The target was a DinB family protein, or possibly one domain of it, from an unclassified Hymenobacter. The site lay across several helices and neighbouring loops, where a cluster of histidines was bordered by tyrosines, aliphatic residues and charged side chains. The binder was a nanobody, numbered here sequentially along its chain.

Target sequence: MNHEKTIVDLILSQFEGKVQQTTAVFTALGAEAAQVPVAPDRNTVGYLLGHLVAVHDKLLEGLSLGERLHPEWDGLFLAPQQAGAAYPPYQELLAAWQQVNAALVAGFATLSVADWLTKHAYVSDADFAHEPHRNKLNLLLSRTGHLFHHGGQLALVKR

Starting nanobody: QVQLVESGGGSVQAGGSLRLSCAASGKTSSINAYGWFRQAPGKEREGVAALDLIDQFLYYADSVKGRFTVSLDNAKNTVYLQMNSLKPEDTALYYCAAAKESLRYGIRESRFDYWGQGTQVTVSA

The two are predicted to dock like this:
Amino acid sequence: MNHEKTIVDLILSQFEGKVQQTTAVFTALGAEAAQVPVAPDRNTVGYLLGHLVAVHDKLLEGLSLGERLHPEWDGLFLAPQQAGAAYPPYQELLAAWQQVNAALVAGFATLSVADWLTKHAYVSDADFAHEPHRNKLNLLLSRTGHLFHHGGQLALVKR
Amino acid sequence: QVQLVESGGGSVQAGGSLRLSCAASGKTSSINAYGWFRQAPGKEREGVAALDLIDQFLYYADSVKGRFTVSLDNAKNTVYLQMNSLKPEDTALYYCAAAKESLRYGIRESRFDYWGQGTQVTVSA
């Protein structure tokens, strides 16, 4: 039994399972919920969908799994929610969410256990030599935590 | 290659306000966080405020909480520090910084990859 493979597979399973759950939540909420805030004076469902698309799209870059699919959305969704901003339609964001995550999952299949322990794209070789925990697996784990965080916020919204 | 240029520094009386600006140019898509640091004469440079674009986390030093606000104008690639109720102890050279990684544990200058030249803020009694 290869313990490293088991650890990698556990982390991949958590990410992929939460992606599936989060997709179901956004689908059930639908475009009618796009303007509903998750709590008073907090982000709307529609904004969070776009934000999660942008974060997972940047994860493609961080894991070196291919070209960004929606880099044009960083200005809208990797910035605080802005009143009056023209956001893409909910259904377009949901389609992009599924597209980006499918690309991620396909990319995961191309990485060996050893690949997961190499540096991610945002750390220099010099820093990695002294901080080997700044690897691709740790980056994925960080984004899995981020997804669980917003998933918890979304769970409070009535369906 | 990211360049950061601060502006908006100056002199003000205690109780006054200033808004610092930091215009980012170059490969700004590589930025995952912005921060503001300051260095008073004879003191170590300290983190003042930060905005994490991934986790959407805002950090403020205890000494500035409730008085300073960090914000981002995405159309202009410009981060701001609104400083209200200024005190003489806020006198310092203020630096804008940007990081290629999301921040984990508050604001640490070692996590920032790009730095501005600084803008002076002077608060008179």

In the starting complex, Ile54 of the nanobody's CDR2 loop hydrogen bonded through its backbone to target His51 and His146 and packed against target Val55, Arg143 and His146. CDR1 reached target Lys58, while Glu101 of CDR3 engaged target His120 and Arg134. All structures and effects below were computed from a model, and are plausible but untested by experiment.

## Candidate 1: K100Y

K100Y, in CDR3, was predicted to leave binding about the same. Lys100 had only grazed target Tyr122, whereas the tyrosine rested against it, and binder Asp113 gained a salt bridge to target Arg134. The added contacts brought no clear benefit, and the starting design was retained.

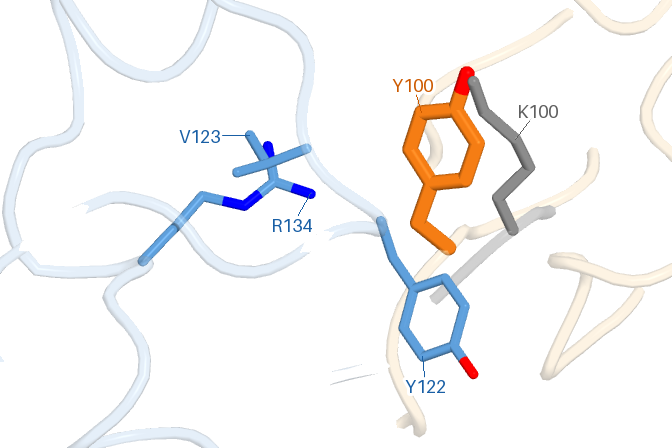
K100Y is shown with the old side chain in gray, the new one in orange, and target Tyr122, Val123 and Arg134 in blue. Throughout, dashed lines are the polar contacts of just the one model drawn; the text follows the consensus of the predictions, so the two can differ.

## Candidate 2: N32E, L53I, Q56E, S110K

Together, N32E, L53I, Q56E and S110K made little difference to predicted binding and were set aside. In CDR1, Glu32 replaced a hydrogen bond to target Lys58 with salt bridges to Lys58 and Arg143. Ile53 settled against target Leu78, Glu56 preserved the glutamine's contacts with target Tyr47 and His51, and position 110 stayed clear of the target.

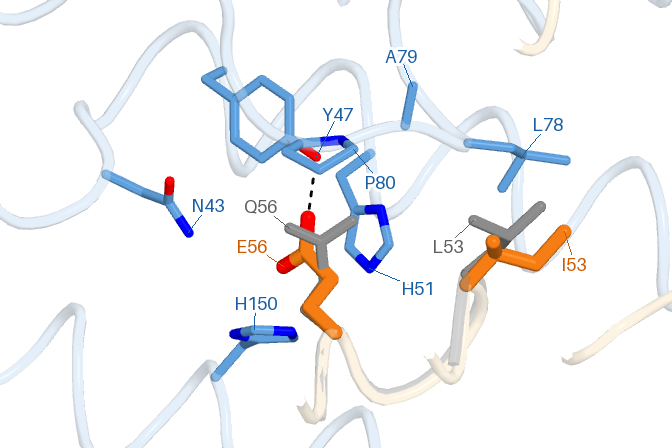
Q56E and L53I appear with target Tyr47, His51 and Leu78.

## Candidate 3: I54S, E101M

I54S with E101M was predicted to diminish binding sharply. The nanobody could not be placed reliably, so its new contacts were unknown. Serine lacks the nonpolar bulk that Ile54 laid against target Val55, and methionine cannot form Glu101's salt bridge to target Arg134. Either loss could have been responsible.

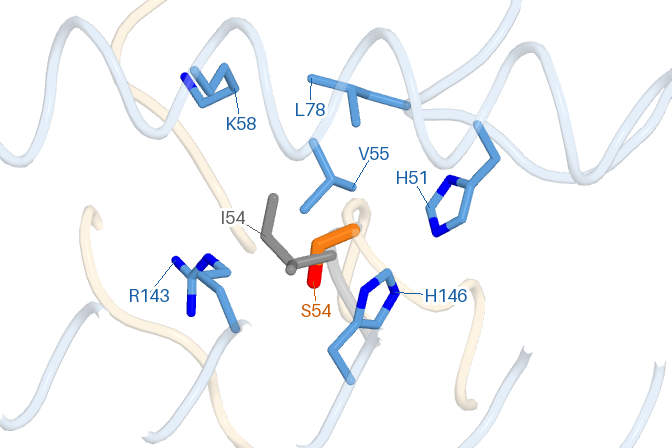
I54S is laid onto the earlier design's pose, near target His51, Val55, Arg143 and His146.

## Candidate 4: I54P, R111G

Pairing I54P with R111G greatly diminished predicted binding, again leaving no trustworthy complex. Proline has no amide hydrogen and restricts the backbone, which may have disrupted the hydrogen bonding of position 54 to the target histidines. Glycine also removed the side chain that had paired with target Glu131.

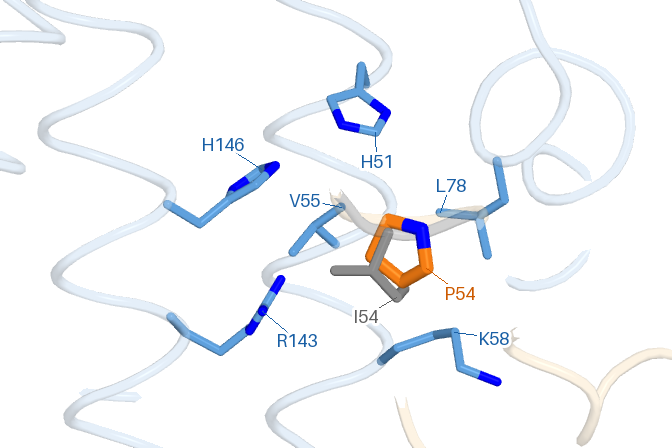
I54P is shown among target His51, Val55, Arg143 and His146.

## Candidate 5: L51E, I54T, D55S, R111K

The combination of L51E, I54T, D55S and R111K was predicted to diminish binding severely, and its orientation on the target was uncertain. Binder Leu51 had lain against target Pro80, and Ile54 against target Val55. Making both more polar was a plausible cause, although the four mutations could not be separated.

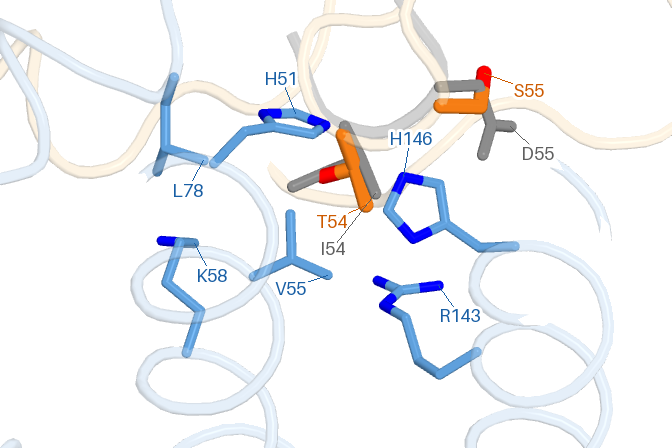
I54T and D55S appear with target His51, Val55 and His146.

## Candidate 6: S102T, R111V

With S102T and R111V, predicted binding was essentially unchanged, and neither was kept. Thr102, like the serine, only brushed target Arg143. Val111 gave up the salt bridge to target Glu131 but also removed a positive charge near target Arg134. These effects may have cancelled, or both may have been minor.

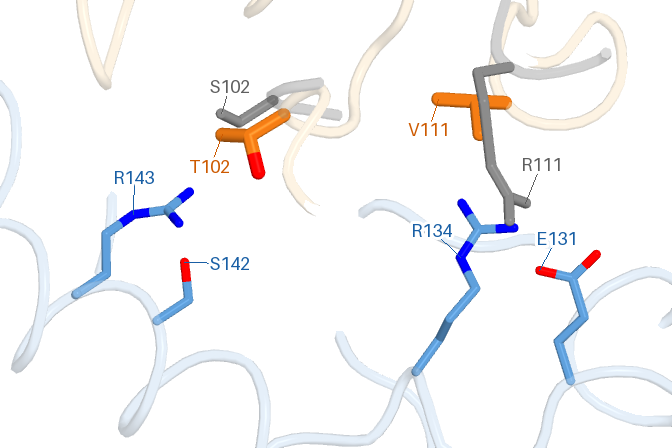
R111V and S102T are shown with target Glu131, Arg134, Ser142 and Arg143.

## Candidate 7: S29T, N32H, I54L, E101D

S29T, N32H, I54L and E101D were together predicted to diminish binding greatly. No dependable structure emerged to explain why. The mutations were mostly conservative, but they simultaneously altered the residues facing target Lys58, His146 and Arg134, so small misfits may have accumulated across all three loops.

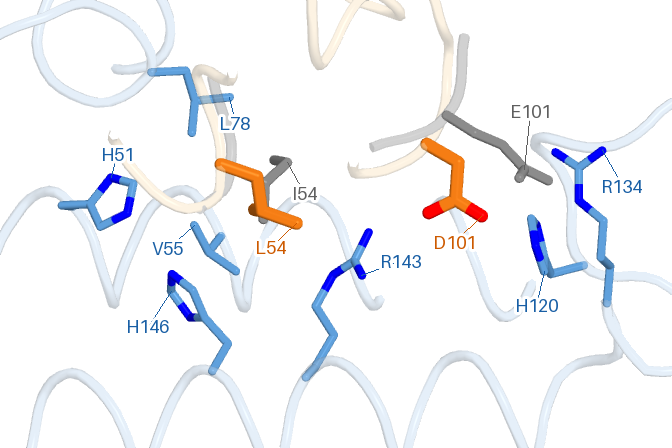
I54L and E101D appear with target Val55, His120, Arg134 and His146.

## Candidate 8: I54Q, K100T, E101L, R104T

Introducing I54Q, K100T, E101L and R104T strongly diminished predicted binding and left the complex poorly defined. Lys100 and Arg104 had made little contact, so suspicion fell on the polar glutamine facing target Val55 and the loss of the carboxylate facing target Arg134. The starting nanobody remained the best design so far.

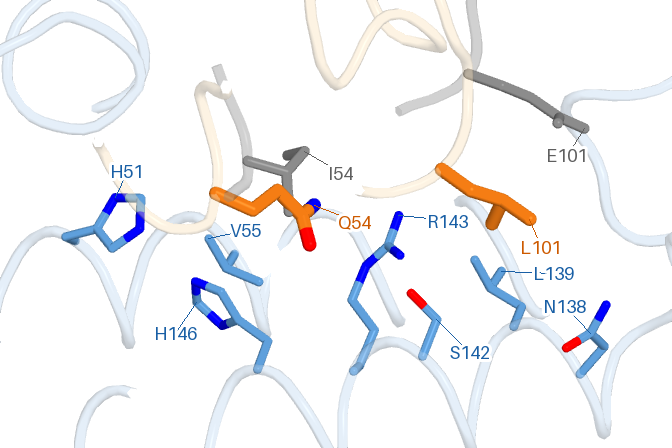
I54Q and E101L are shown with target His51, Val55, Leu139 and His146.

## Candidate 9: N32E, D55Y, G106E, R108P

N32E, D55Y, G106E and R108P were jointly predicted to boost binding. Binder Asp55 had scarcely reached target His146, but Tyr55 lay against target Gly145, His146 and His149 and hydrogen bonded to the backbone of Ser142 and His146. Glu32 again paired with target Lys58 and Arg143, while positions 106 and 108 made no lasting contact.

The tyrosine, with a ring to cover the helix and a hydroxyl to bond with it, seemed the likeliest contributor, since N32E had appeared earlier without a gain. It was not tested alone, however. All four mutations were carried forward.

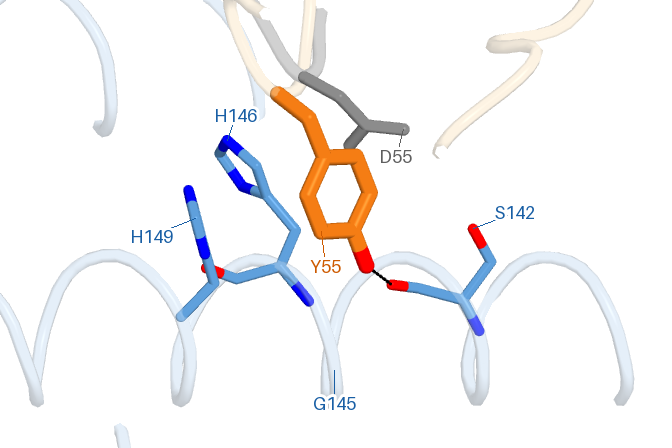
D55Y appears beside target Ser142, Gly145, His146 and His149.

## Candidate 10: S29N, L53F, I54L, K100E

Against the new best design so far, S29N, L53F, I54L and K100E were predicted to diminish binding. Asn29 made a backbone hydrogen bond to target Lys58, Phe53 met target Leu78, and Leu54 kept the isoleucine's contacts. In the parent design, Lys100 had packed against target Tyr122 and bonded to its backbone. Glu100 left that residue for a salt bridge to target Arg134, close to the negative target Asp127. This exchange may have been costly, as may the loss of Glu32's bridge to target Lys58.

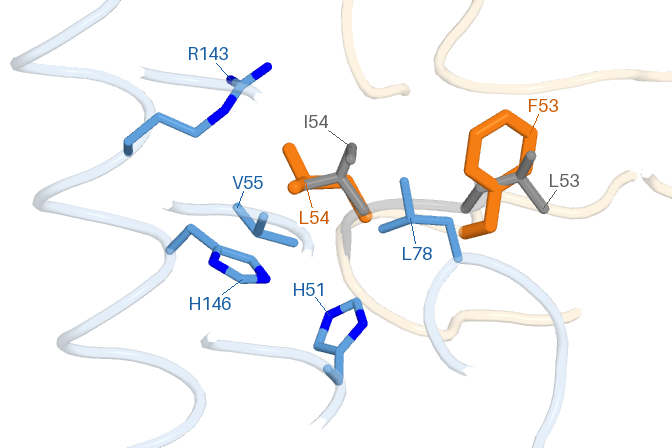
I54L and L53F are shown with target His51, Val55, Leu78 and His146.

## Candidate 11: K100L

K100L alone was predicted to boost binding, and it was adopted. Leucine surrendered the hydrogen bond to the backbone of target Tyr122 but still packed against that residue, now joined by binder Ser30. An uncharged aliphatic group probably suited this aromatic surface near target Arg134 better than lysine did. Removing the charge may not have been enough, since tyrosine had brought no gain in the starting design.

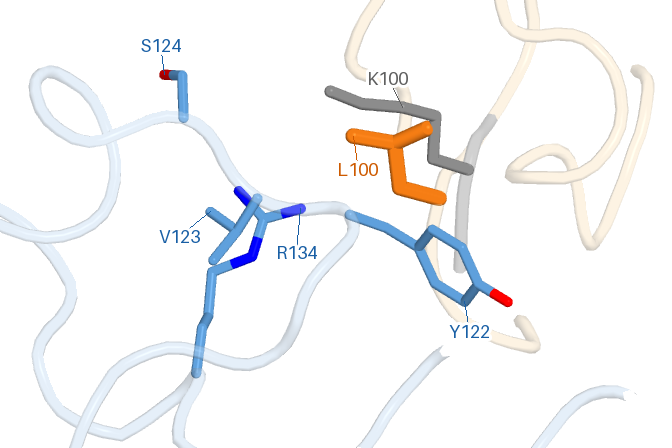
K100L appears with target Tyr122, Val123, Ser124 and Arg134.

## Candidate 12: F57R

F57R had no appreciable effect on predicted binding and was not retained. Phe57 in CDR2 had no persistent contact in the best design so far, and arginine merely skimmed target His149. Tolerance of so different a side chain suggested a peripheral position.

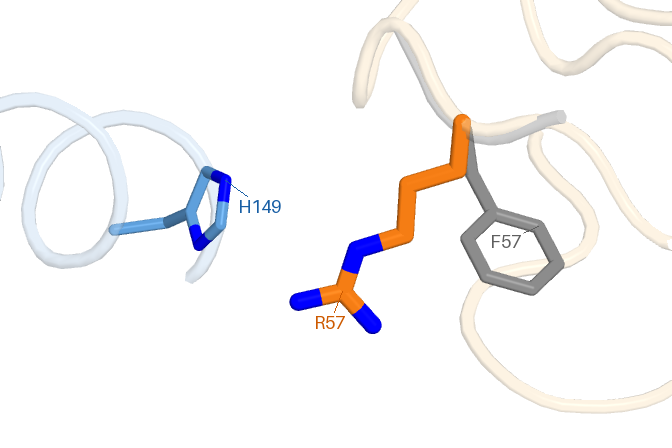
F57R is shown with target His149.

## Candidate 13: S30T, E32G, L53R, L100N

The set of S30T, E32G, L53R and L100N was predicted to diminish binding substantially. Thr30 stayed against target Tyr122, and Arg53 and Asn100 added hydrogen bonds to the target backbone at Leu78 and Tyr122, respectively. Gly32, however, lost the salt bridges to target Lys58 and Arg143, and binder Asp113 parted from target Arg134. The new hydrogen bonds apparently could not offset the lost charge pairs and the more polar residue at position 100.

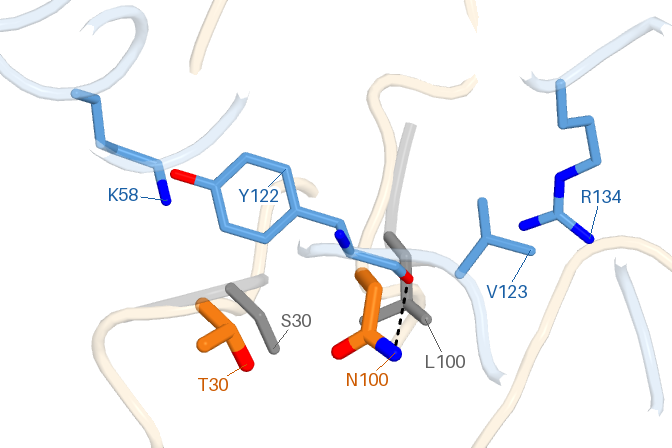
S30T and L100N appear with target Lys58, Tyr122 and Arg134.

## Candidate 14: S30Y, Q56L

S30Y with Q56L boosted predicted binding, and both entered the best design so far. Tyr30 kept the contact with target Tyr122 and extended to target Glu61. Leu56 lost the glutamine's hydrogen bond to target Tyr47 but remained against Tyr47 and His51, while binder Leu53 closed onto target Leu78. Better packing at either mutated position could have explained the gain.

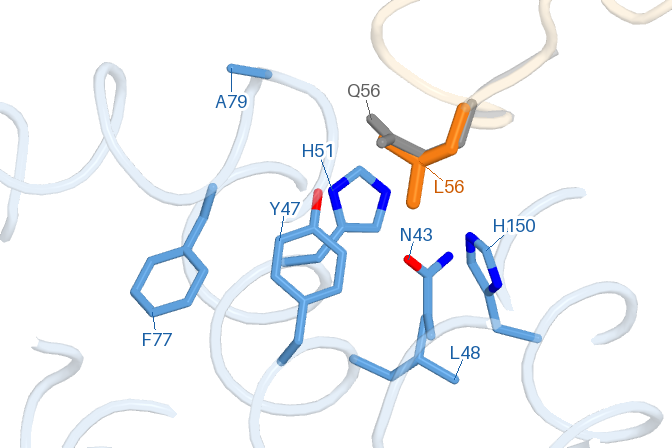
Q56L is shown among target Tyr47, Leu48, His51 and His150.

## Candidate 15: L100M

L100M was predicted to leave binding much as it was, so leucine stayed. Methionine rested on target Tyr122 just as leucine had, consistent with a preference for a nonpolar, nonaromatic side chain rather than one exact shape.

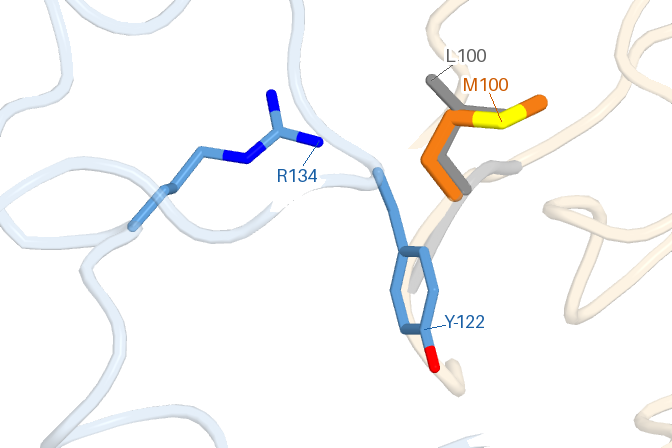
L100M appears beside target Tyr122 and Arg134.

## Candidate 16: I54D, L56I

I54D and L56I together were predicted to diminish binding sharply. Asp54 retained the backbone hydrogen bonds and added a salt bridge to target Arg143 and a hydrogen bond to target His146. Yet it no longer covered target Val55, and binder Glu32 lost its own bridge to Arg143. Ile56 also lost contact with target Tyr47. The new polar bonds probably failed to repay the lost packing and the cost of stripping water from a carboxylate.

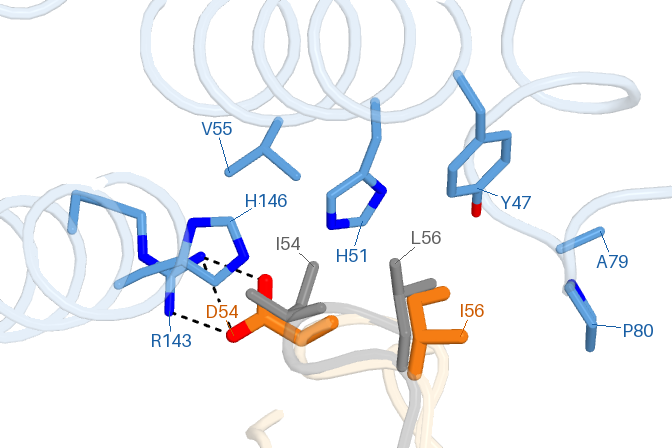
I54D and L56I are shown with target Tyr47, His51, Val55, Arg143 and His146.

## Candidate 17: L56S

On its own, L56S was predicted to diminish binding. Serine restored a hydrogen bond to target Tyr47 but gave up the leucine's packing against target Tyr47 and His51. Covering these rings appeared to matter more than bonding to them.

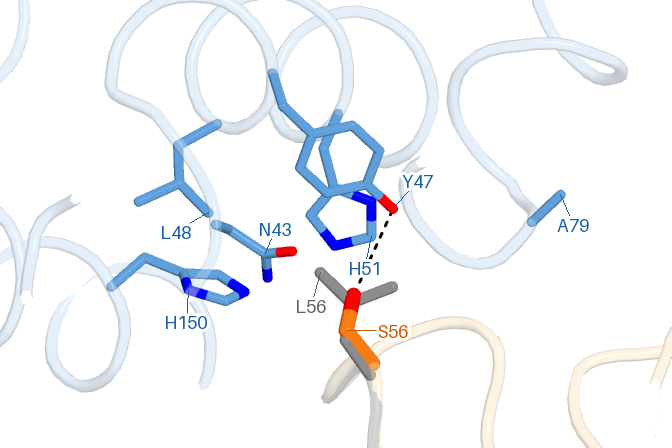
L56S appears among target Tyr47, Leu48, His51 and His150.

## Candidate 18: E101D

After E101D, predicted binding held about steady, and glutamate was kept. The shorter aspartate lost the packing against target His120 and Arg134 but preserved the hydrogen bond to the former and the salt bridge to the latter. Here the carboxylate seemed more important than chain length.

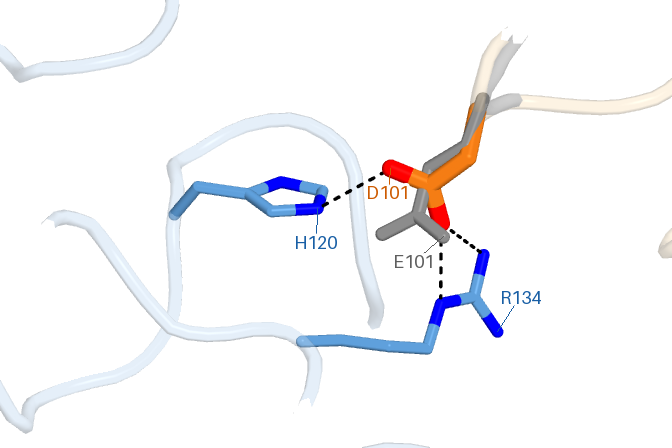
E101D is shown with target His120 and Arg134.

## The resulting design

Candidate 14 was the best overall, carrying S30Y, N32E, D55Y, Q56L, K100L, G106E and R108P. These mutations were predicted to boost binding greatly over the starting nanobody, and the interface was modelled with confidence.

Final nanobody: QVQLVESGGGSVQAGGSLRLSCAASGKTSYIEAYGWFRQAPGKEREGVAALDLIYLFLYYADSVKGRFTVSLDNAKNTVYLQMNSLKPEDTALYYCAAALESLRYEIPESRFDYWGQGTQVTVSA

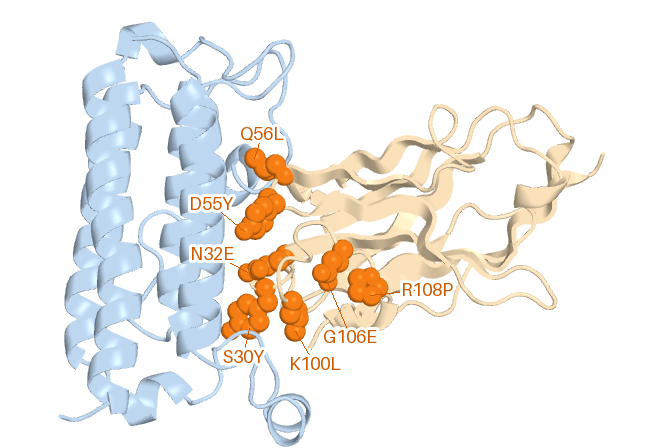
The whole final complex is shown with the target in pale blue, the binder in pale orange and the side chains that differ from the start as orange spheres.

## Preferences of the site

The predictions favored a largely nonpolar CDR2 against the target's histidines: Ile54 on target Val55 and His146, Tyr55 along target His146 and His149, and Leu56 on target Tyr47 and His51. They also favored leucine or methionine at binder position 100 against target Tyr122, with Tyr30 alongside. Single mutations supported the choices at 56 and 100, whereas those at 30, 32, 54 and 55 rested on combinations.

Around this packing, the favored design answered the target's positive residues with acids: Glu32 for Lys58 and Arg143, and glutamate or aspartate at 101, together with Asp113, for Arg134. Binder positions 57, 102, 110 and 111 tolerated change.

The predictions argued against a small polar residue at 56 and, less directly, against removing the acids at 32 and 101. Every candidate that replaced Ile54 fared worse, though each carried other mutations. Extra hydrogen bonds or salt bridges were generally a poor exchange when they cost nonpolar packing.